# Minibinder variants against a TIL domain containing protein

The target was a TIL domain containing protein from Ixodidae.

Target sequence: MWTMRCEQCALVLLMIFAAPGAQYVEYRLQCDSNEVRVWSYLPRLDRFCKPWLTLGTELFMYRWCLCKEGYVRNAWGDCISIRECMSCANERHADFNACSTACPLVCGKPEPQSCTRQCEAGCACAPGYILDPWGKMPCIPAATCPPKCPRYSSFQLCTSNCEPKCNGPLENICVMTCDNGACVCWPGFYTVFSNGKKHCVPPNQCPRMQ

Starting binder: KRKVIIMTRETLREFMEKNEDKSKLPFIFIVEKLGDEIELDIEIIEDLATDEEFDKFIEDLEKYVEKNK

Structure prediction before any mutation:
Amino acid sequence: MWTMRCEQCALVLLMIFAAPGAQYVEYRLQCDSNEVRVWSYLPRLDRFCKPWLTLGTELFMYRWCLCKEGYVRNAWGDCISIRECMSCANERHADFNACSTACPLVCGKPEPQSCTRQCEAGCACAPGYILDPWGKMPCIPAATCPPKCPRYSSFQLCTSNCEPKCNGPLENICVMTCDNGACVCWPGFYTVFSNGKKHCVPPNQCPRMQ
Amino acid sequence: KRKVIIMTRETLREFMEKNEDKSKLPFIFIVEKLGDEIELDIEIIEDLATDEEFDKFIEDLEKYVEKNK
Repeated sequence: MWTMRCEQCALVLLMIFAAPGAQYVEYRLQCDSNEVRVWSYLPRLDRFCKPWLTLGTELFMYRWCLCKEGYVRNAWGDCISIRECMSCANERHADFNACSTACPLVCGKPEPQSCTRQCEAGCACAPGYILDPWGKMPCIPAATCPPKCPRYSSFQLCTSNCEPKCNGPLENICVMTCDNGACVCWPGFYTVFSNGKKHCVPPNQCPRMQ
Repeated sequence: KRKVIIMTRETLREFMEKNEDKSKLPFIFIVEKLGDEIELDIEIIEDLATDEEFDKFIEDLEKYVEKNK
């Protein structure tokens, strides 16, 4: 039973679910309220409102939890009702988000330094798009007009919780999140907060802790 | 009523951007990955669109995909 040695037992299961060319696979123990658990042999891809605007990691995620009847996934991979999906049908480059930021990024404007934690339900710019209040289309590609970032930083669609912070411990596990983006300090610079404002400094300019 | 079409994600995005009036139609999309392409399964939401509107959308999409192969 060479394939069933303790170490090889794990390999056999991993080869089934993490074989070469592995896909994104969801391993949640409990589905959310708008989802139902799949009891099929293999996890499945879901239904989408606007697949051309949906994050690739969400679009191609094989799931054990699928949206329940009458629901589809939005551009961020969250289950929304068909009525909610249709409510943004006329909004190019946008999709329905039940809990978007009250302080969205705006073309050419500084990143908001503080914002309420209030969720805003409605049509929000899809990932990779940004508000343009001057144009005929309110959501335009962020690459054409990113927000104004502080010195020593640039706009990135995907951010990490392991970005260096002055006087902050690094996380043991780094998670990359791709969403609506944020200003990220350049390599070699550290994030610091001063008077409630975020900015980037070289390591030798970090404030001393007490 | 359903139809399955194979294309790239970029081709679908370009088609939807060039055809603003078609983004208003009540369709649901099921997507499967086929290497660098997707298999797009398109359904009408209940009776919110006519079969003629669906057939026109499919015809226009298929022509666009063929032109851009």

All structures and outcomes here came from prediction rather than measurement, and real binding may differ.

## 1. V31->F

Binder V31, on the second strand, rested against target P51 and L59. The prediction placed V31->F below the starting design. No reliable binding mode emerged, so the new contacts were unknown, but the aromatic ring may have been too bulky for the space valine occupied.

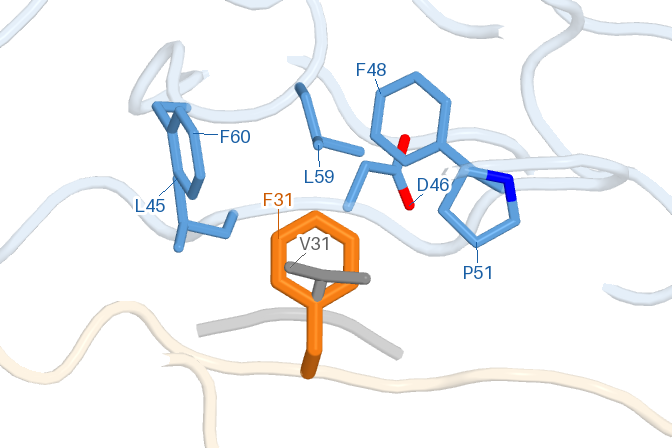
V31->F with the old side chain in gray, the new one in orange, and target residues including F48, P51, L59 and F60 in blue. Each close-up shows one of several predicted models, with close polar atoms joined by dashes; a bond that most other predictions lack is treated as absent in the text.

## 2. K33->V

Further along that strand, binder K33 lay against target F60. K33->V was predicted to be a large loss for binding. The candidate could not be placed with confidence; perhaps a short, branched valine could not reach the ring as lysine's long chain had.

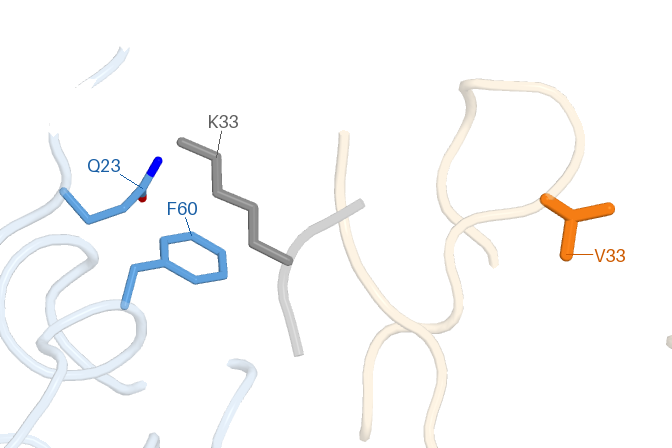
K33->V overlaid on the earlier design's pose, with target Q23 and F60.

## 3. L12->D

Binder L12, in the first helix, contacted target P51 and W52. The complex bearing L12->D was expected to be far looser than the starting one. Its geometry was uncertain. Aspartate is costly to shield from water and probably made a poor partner for these two largely nonpolar rings.

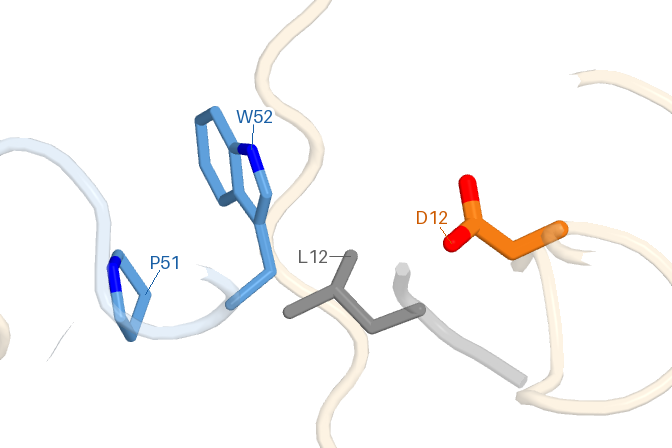
L12->D superimposed on the earlier design's pose, beside target P51 and W52.

## 4. K33->Y

This candidate put tyrosine in place of binder K33, the lysine lying on target F60. In the prediction, K33->Y behaved as a severely compromised binder, and the starting design stayed in place. No dependable arrangement was found, leaving no contacts to explain the loss.

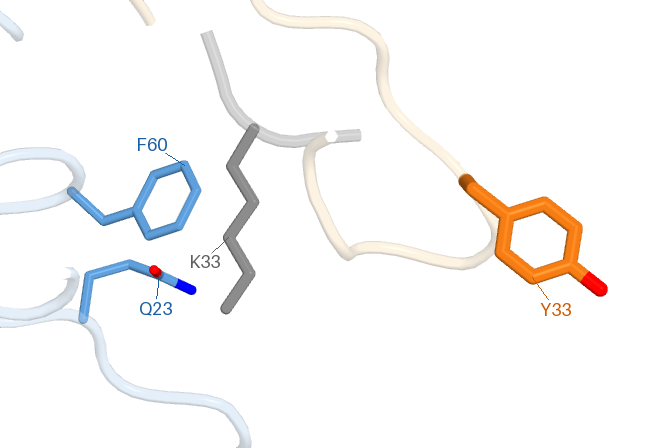
K33->Y laid onto the earlier design's pose, with target Q23 and F60.

## 5. M16->G

Binder M16, in the first helix, leaned on target W52. M16->G was computed to stand about level with the starting design and was not kept.

Glycine only grazed the tryptophan, but binder E20 gained packing and a hydrogen bond there, plus a salt bridge to target K50. These may have offset both the missing methionine and the lost contacts of binder K24 and V31 with target N90 and P51, respectively.

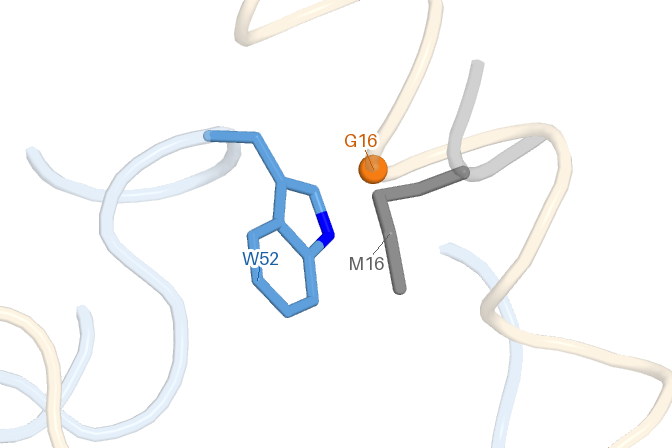
M16->G next to target W52.

## 6. I45->W

Binder I45 sat in a loop against I82 and M86 of a target helix. I45->W looked like a non-event for predicted binding and was not carried forward.

Tryptophan kept target I82 but lost M86. Elsewhere, binder S23 gained a hydrogen bond to the target A89 backbone and binder V31 reached target F60, while binder E20 left target R92. The loop seemed to accommodate extra bulk without profiting from it.

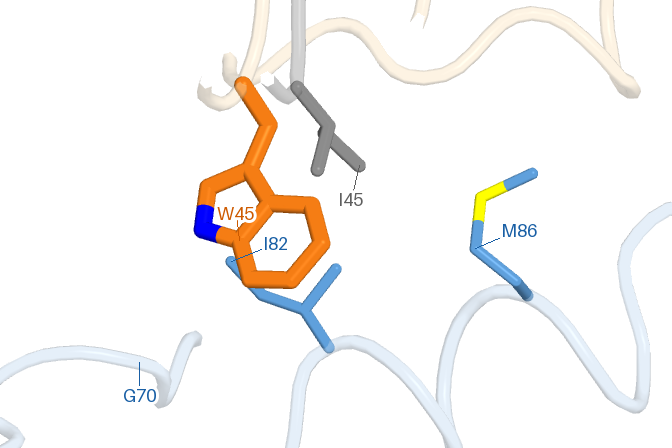
I45->W with target G70, I82 and M86.

## 7. E32->K

Binder E32, on the second strand, only brushed target L45. The complex bearing E32->K was predicted to be far tighter than the starting one, making this the best design so far.

Lysine settled against target L45. Binder V31 gained target F60, while binder R9 lost target L59 and binder I45 lost target M86. Lysine's longer hydrocarbon stretch plausibly suited the leucine better. The charge reversal may also have mattered, although no new salt bridge appeared.

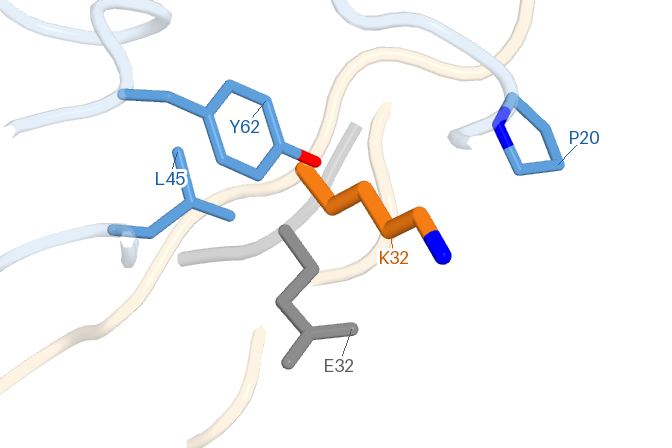
E32->K with target P20, L45 and Y62.

## 8. K67->E

Binder K67, in the third helix, had no lasting contact with the target. K67->E behaved as an improved binder in the prediction and was carried forward with E32->K.

The glutamate did not engage the target either, though binder E17 gained a salt bridge to target R92. The effect was presumably indirect, since no contact at the substituted position accounted for it.

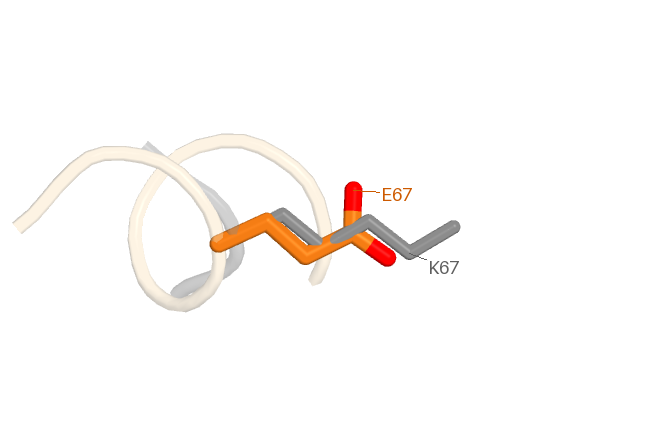
K67->E, with no target residue near enough to show.

## 9. R9->G

Binder R9, in the first helix, hydrogen-bonded to the backbone of target T54 and touched target F60. The calculation put R9->G roughly level with the best design so far, so arginine stayed. Glycine made no persistent target contact, suggesting that arginine's interactions had brought little net benefit.

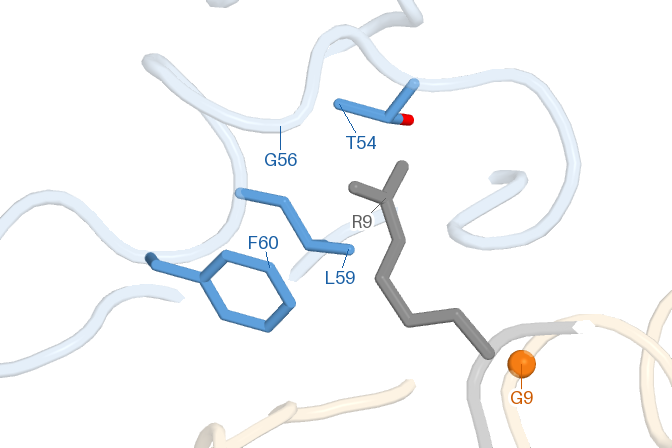
R9->G with target T54, G56, L59 and F60.

## 10. K33->Y

In the binder carrying E32->K + K67->E, K33 still rested on target F60. Here K33->Y made little difference to predicted binding and was not adopted.

Tyrosine contacted target Q23 and F60. Binder I30 gained target L45, while the salt bridge from binder E17 to target R92 disappeared. The same substitution had fared much worse in candidate 4, so the two intervening changes may have made the interface more forgiving.

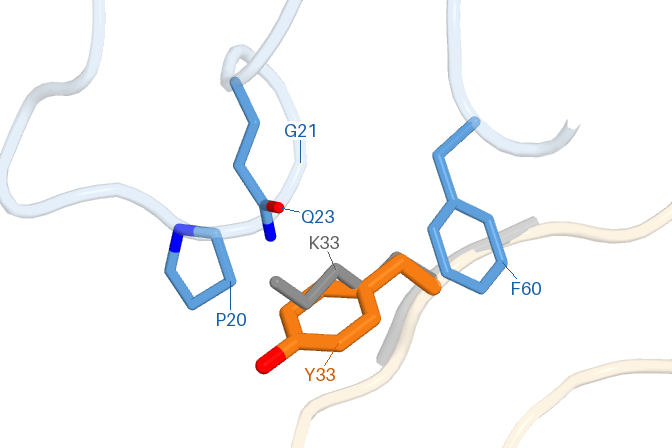
K33->Y with target P20, G21, Q23 and F60.

## 11. V31->L

Binder V31 now nestled among target P51, L59 and F60. The modelled complex with V31->L was far looser than that of the best design so far.

Leucine retained target P51 and L59 but exchanged F60 for F48. Being hydrophobic was apparently not enough: valine's compact, beta-branched shape, which also favors strands, probably fitted this site better.

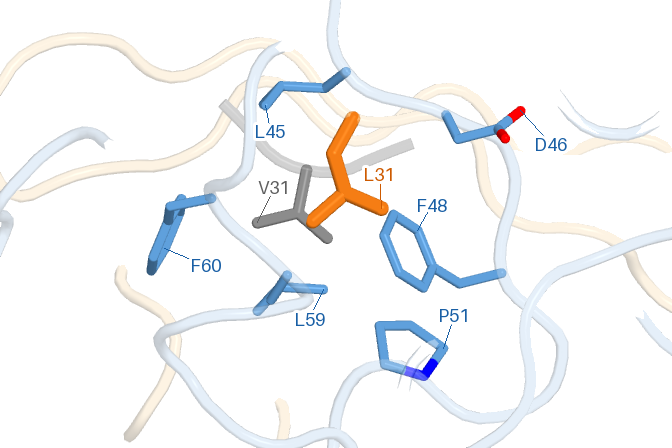
V31->L among target residues including F48, P51, L59 and F60.

## 12. S23->F

Binder S23, in the second helix, lay at the fringes of target W52 and A89. S23->F was predicted to behave much like the best design so far and was not retained.

Phenylalanine only skimmed target N90, apparently finding no pocket. Binder E20 and D21 formed salt bridges with target K50 and R92, respectively, and binder L25 met target W52, without a clear overall benefit.

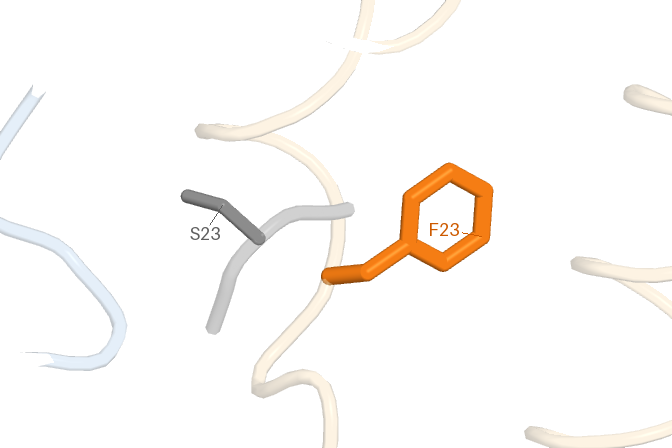
S23->F with the old binder overlaid on the new pose and no target residue close enough to draw.

## 13. V31->W

Tryptophan replaced binder V31 at its site against target P51, L59 and F60. The prediction ranked V31->W far below the best design so far. It yielded no trustworthy placement. Together with the phenylalanine and leucine results, this suggested little room for anything larger than valine.

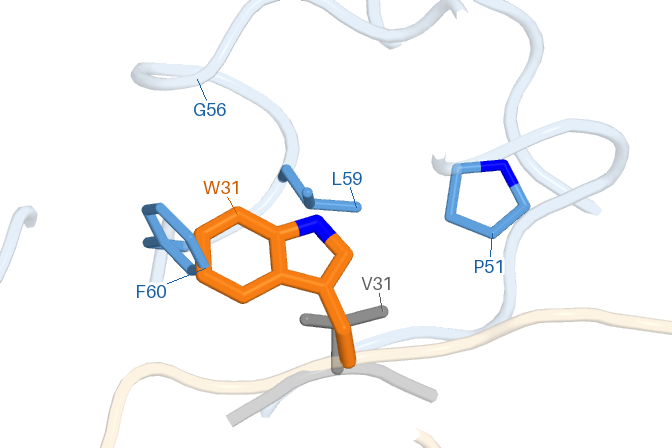
V31->W superimposed on the earlier design's pose, with target P51, G56, L59 and F60.

## 14. R9->L

Leucine replaced binder R9, which touched target F60 and hydrogen-bonded to the target T54 backbone. R9->L was a predicted gain for binding and joined E32->K + K67->E in the best design so far.

Leucine gave up the hydrogen bond and covered both target L59 and F60. Binder R13 gained target W52 and binder I30 gained target L45, while binder E17 lost a hydrogen bond to target Y129. Since glycine had changed little, the benefit probably came from adding nonpolar packing more than from removing arginine.

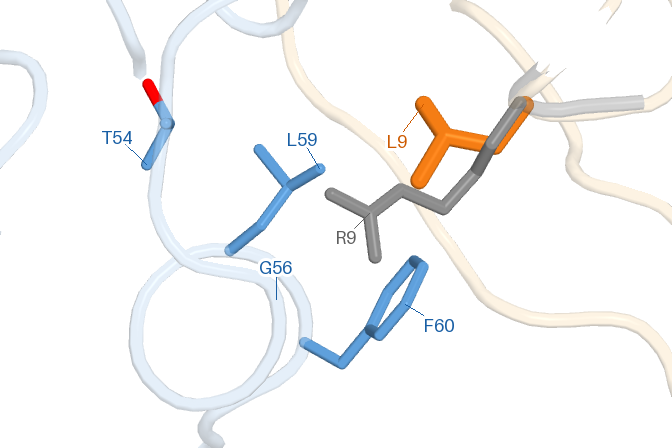
R9->L with target T54, G56, L59 and F60.

## 15. I30->M

Binder I30, on the second strand, lay across target L45 and R47. The complex bearing I30->M was expected to be about as tight as that of the best design so far, and isoleucine stayed.

Methionine kept both contacts and added target D46, while binder E43 formed a salt bridge with target R47. The longer reach seemed to add little.

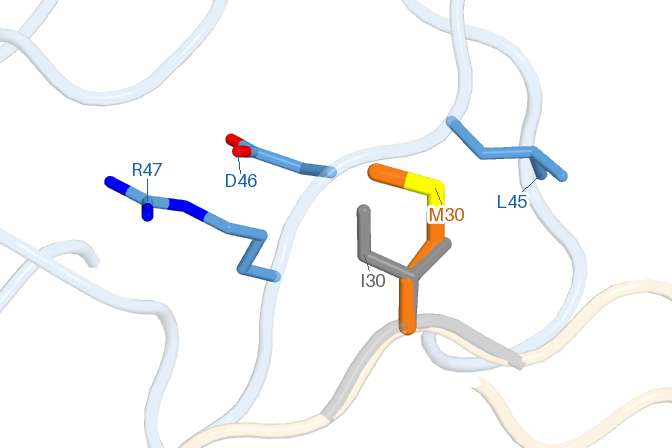
I30->M alongside target L45, D46 and R47.

## 16. I30->Q

This candidate put polar glutamine in place of binder I30, beside target L45 and R47. As modelled, I30->Q behaved as a binder equivalent to the best design so far and was not kept.

Glutamine touched only target L45, and binder E43 again paired with target R47. The position appeared permissive, perhaps because the neighboring target surface mixed charged and nonpolar groups.

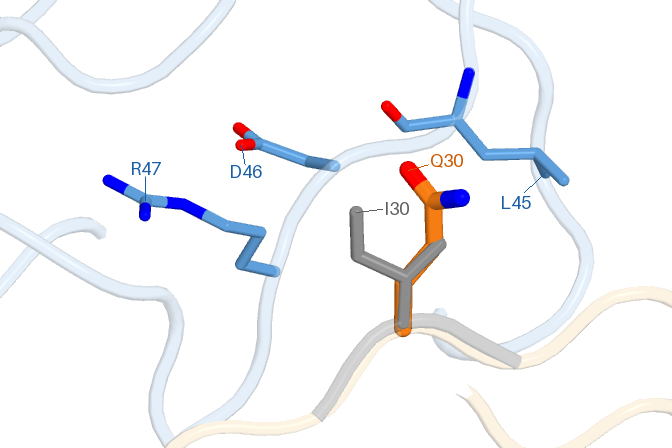
I30->Q alongside target L45, D46 and R47.

## 17. I45->T

In the best design so far, binder I45 contacted target I82. The calculation placed I45->T below that design, so isoleucine remained.

Threonine still touched target I82, so a lost partner did not explain the drop. Given that tryptophan had been tolerated in the starting binder, the smaller, more polar threonine may have offered too little hydrophobic surface.

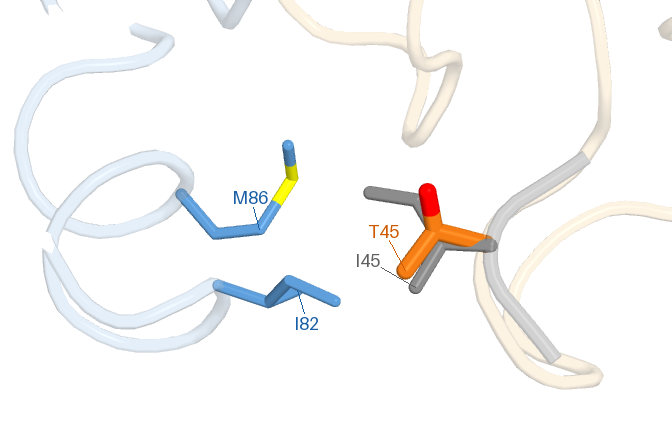
I45->T with target I82 and M86.

## 18. F29->A

Binder F29, on the second strand, shared a backbone-to-backbone hydrogen bond with target F48 and set its ring against target P51 and W52. F29->A was roughly neutral for predicted binding and was not adopted.

Alanine preserved the hydrogen bond but lost the ring contacts. Binder L9 also lost target F60, and binder S23 lost its bond to the target A89 backbone. New hydrogen bonds from binder R13 to the backbones of target W52 and T54 may have compensated.

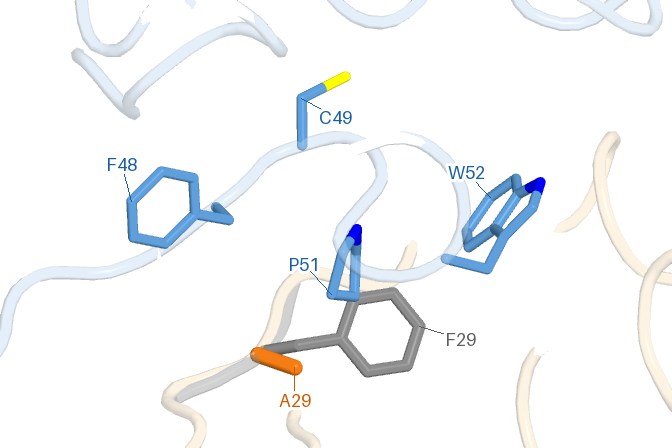
F29->A with target F48, C49, P51 and W52.

## The best design

The best design overall carried R9->L + E32->K + K67->E. It was predicted to bind far better than the starting design, and its interface was modelled with confidence.

Final sequence: KRKVIIMTLETLREFMEKNEDKSKLPFIFIVKKLGDEIELDIEIIEDLATDEEFDKFIEDLEKYVEENK

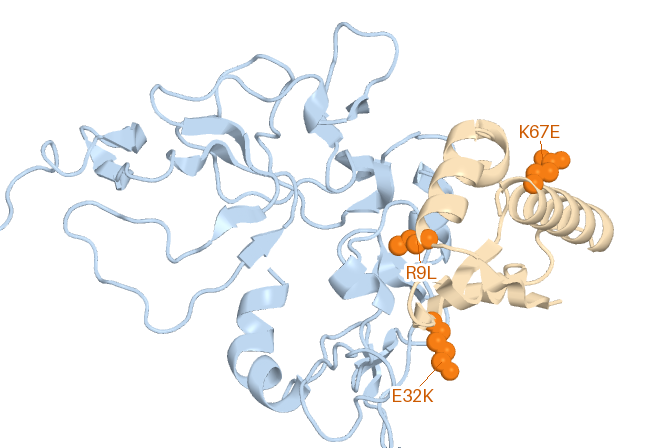
The whole final complex, with the target in pale blue, the binder in pale orange and the side chains from R9->L + E32->K + K67->E as orange spheres.

## What the predictions favored

The predictions favored well-fitted nonpolar side chains against target L59 and F60: leucine at binder position 9 and compact valine at 31. On the same strand as that valine, lysine at 32 lay against target L45 and was much preferred to glutamate. Binder position 12 favored leucine over aspartate beside target P51, and position 45 favored a sizeable hydrophobic residue against target I82. Away from the interface, glutamate at binder position 67 helped for reasons that remained unclear.

Polar contacts completed the modelled interface, although their importance was not isolated. The backbone of binder F29 paired with target F48, binder E17 and E20 formed salt bridges with target R92, and binder E17 hydrogen-bonded to target H93. Binder positions 16, 23, 29 and 30 each tolerated the substitutions tried, with contacts rearranging elsewhere.

The changes to avoid in the binder were larger side chains at 31, aspartate at 12 and threonine at 45. Lysine was the safest choice at 33, beside target F60: valine and tyrosine both sharply reduced predicted binding in the starting design, and tyrosine was merely tolerated once E32->K + K67->E were present.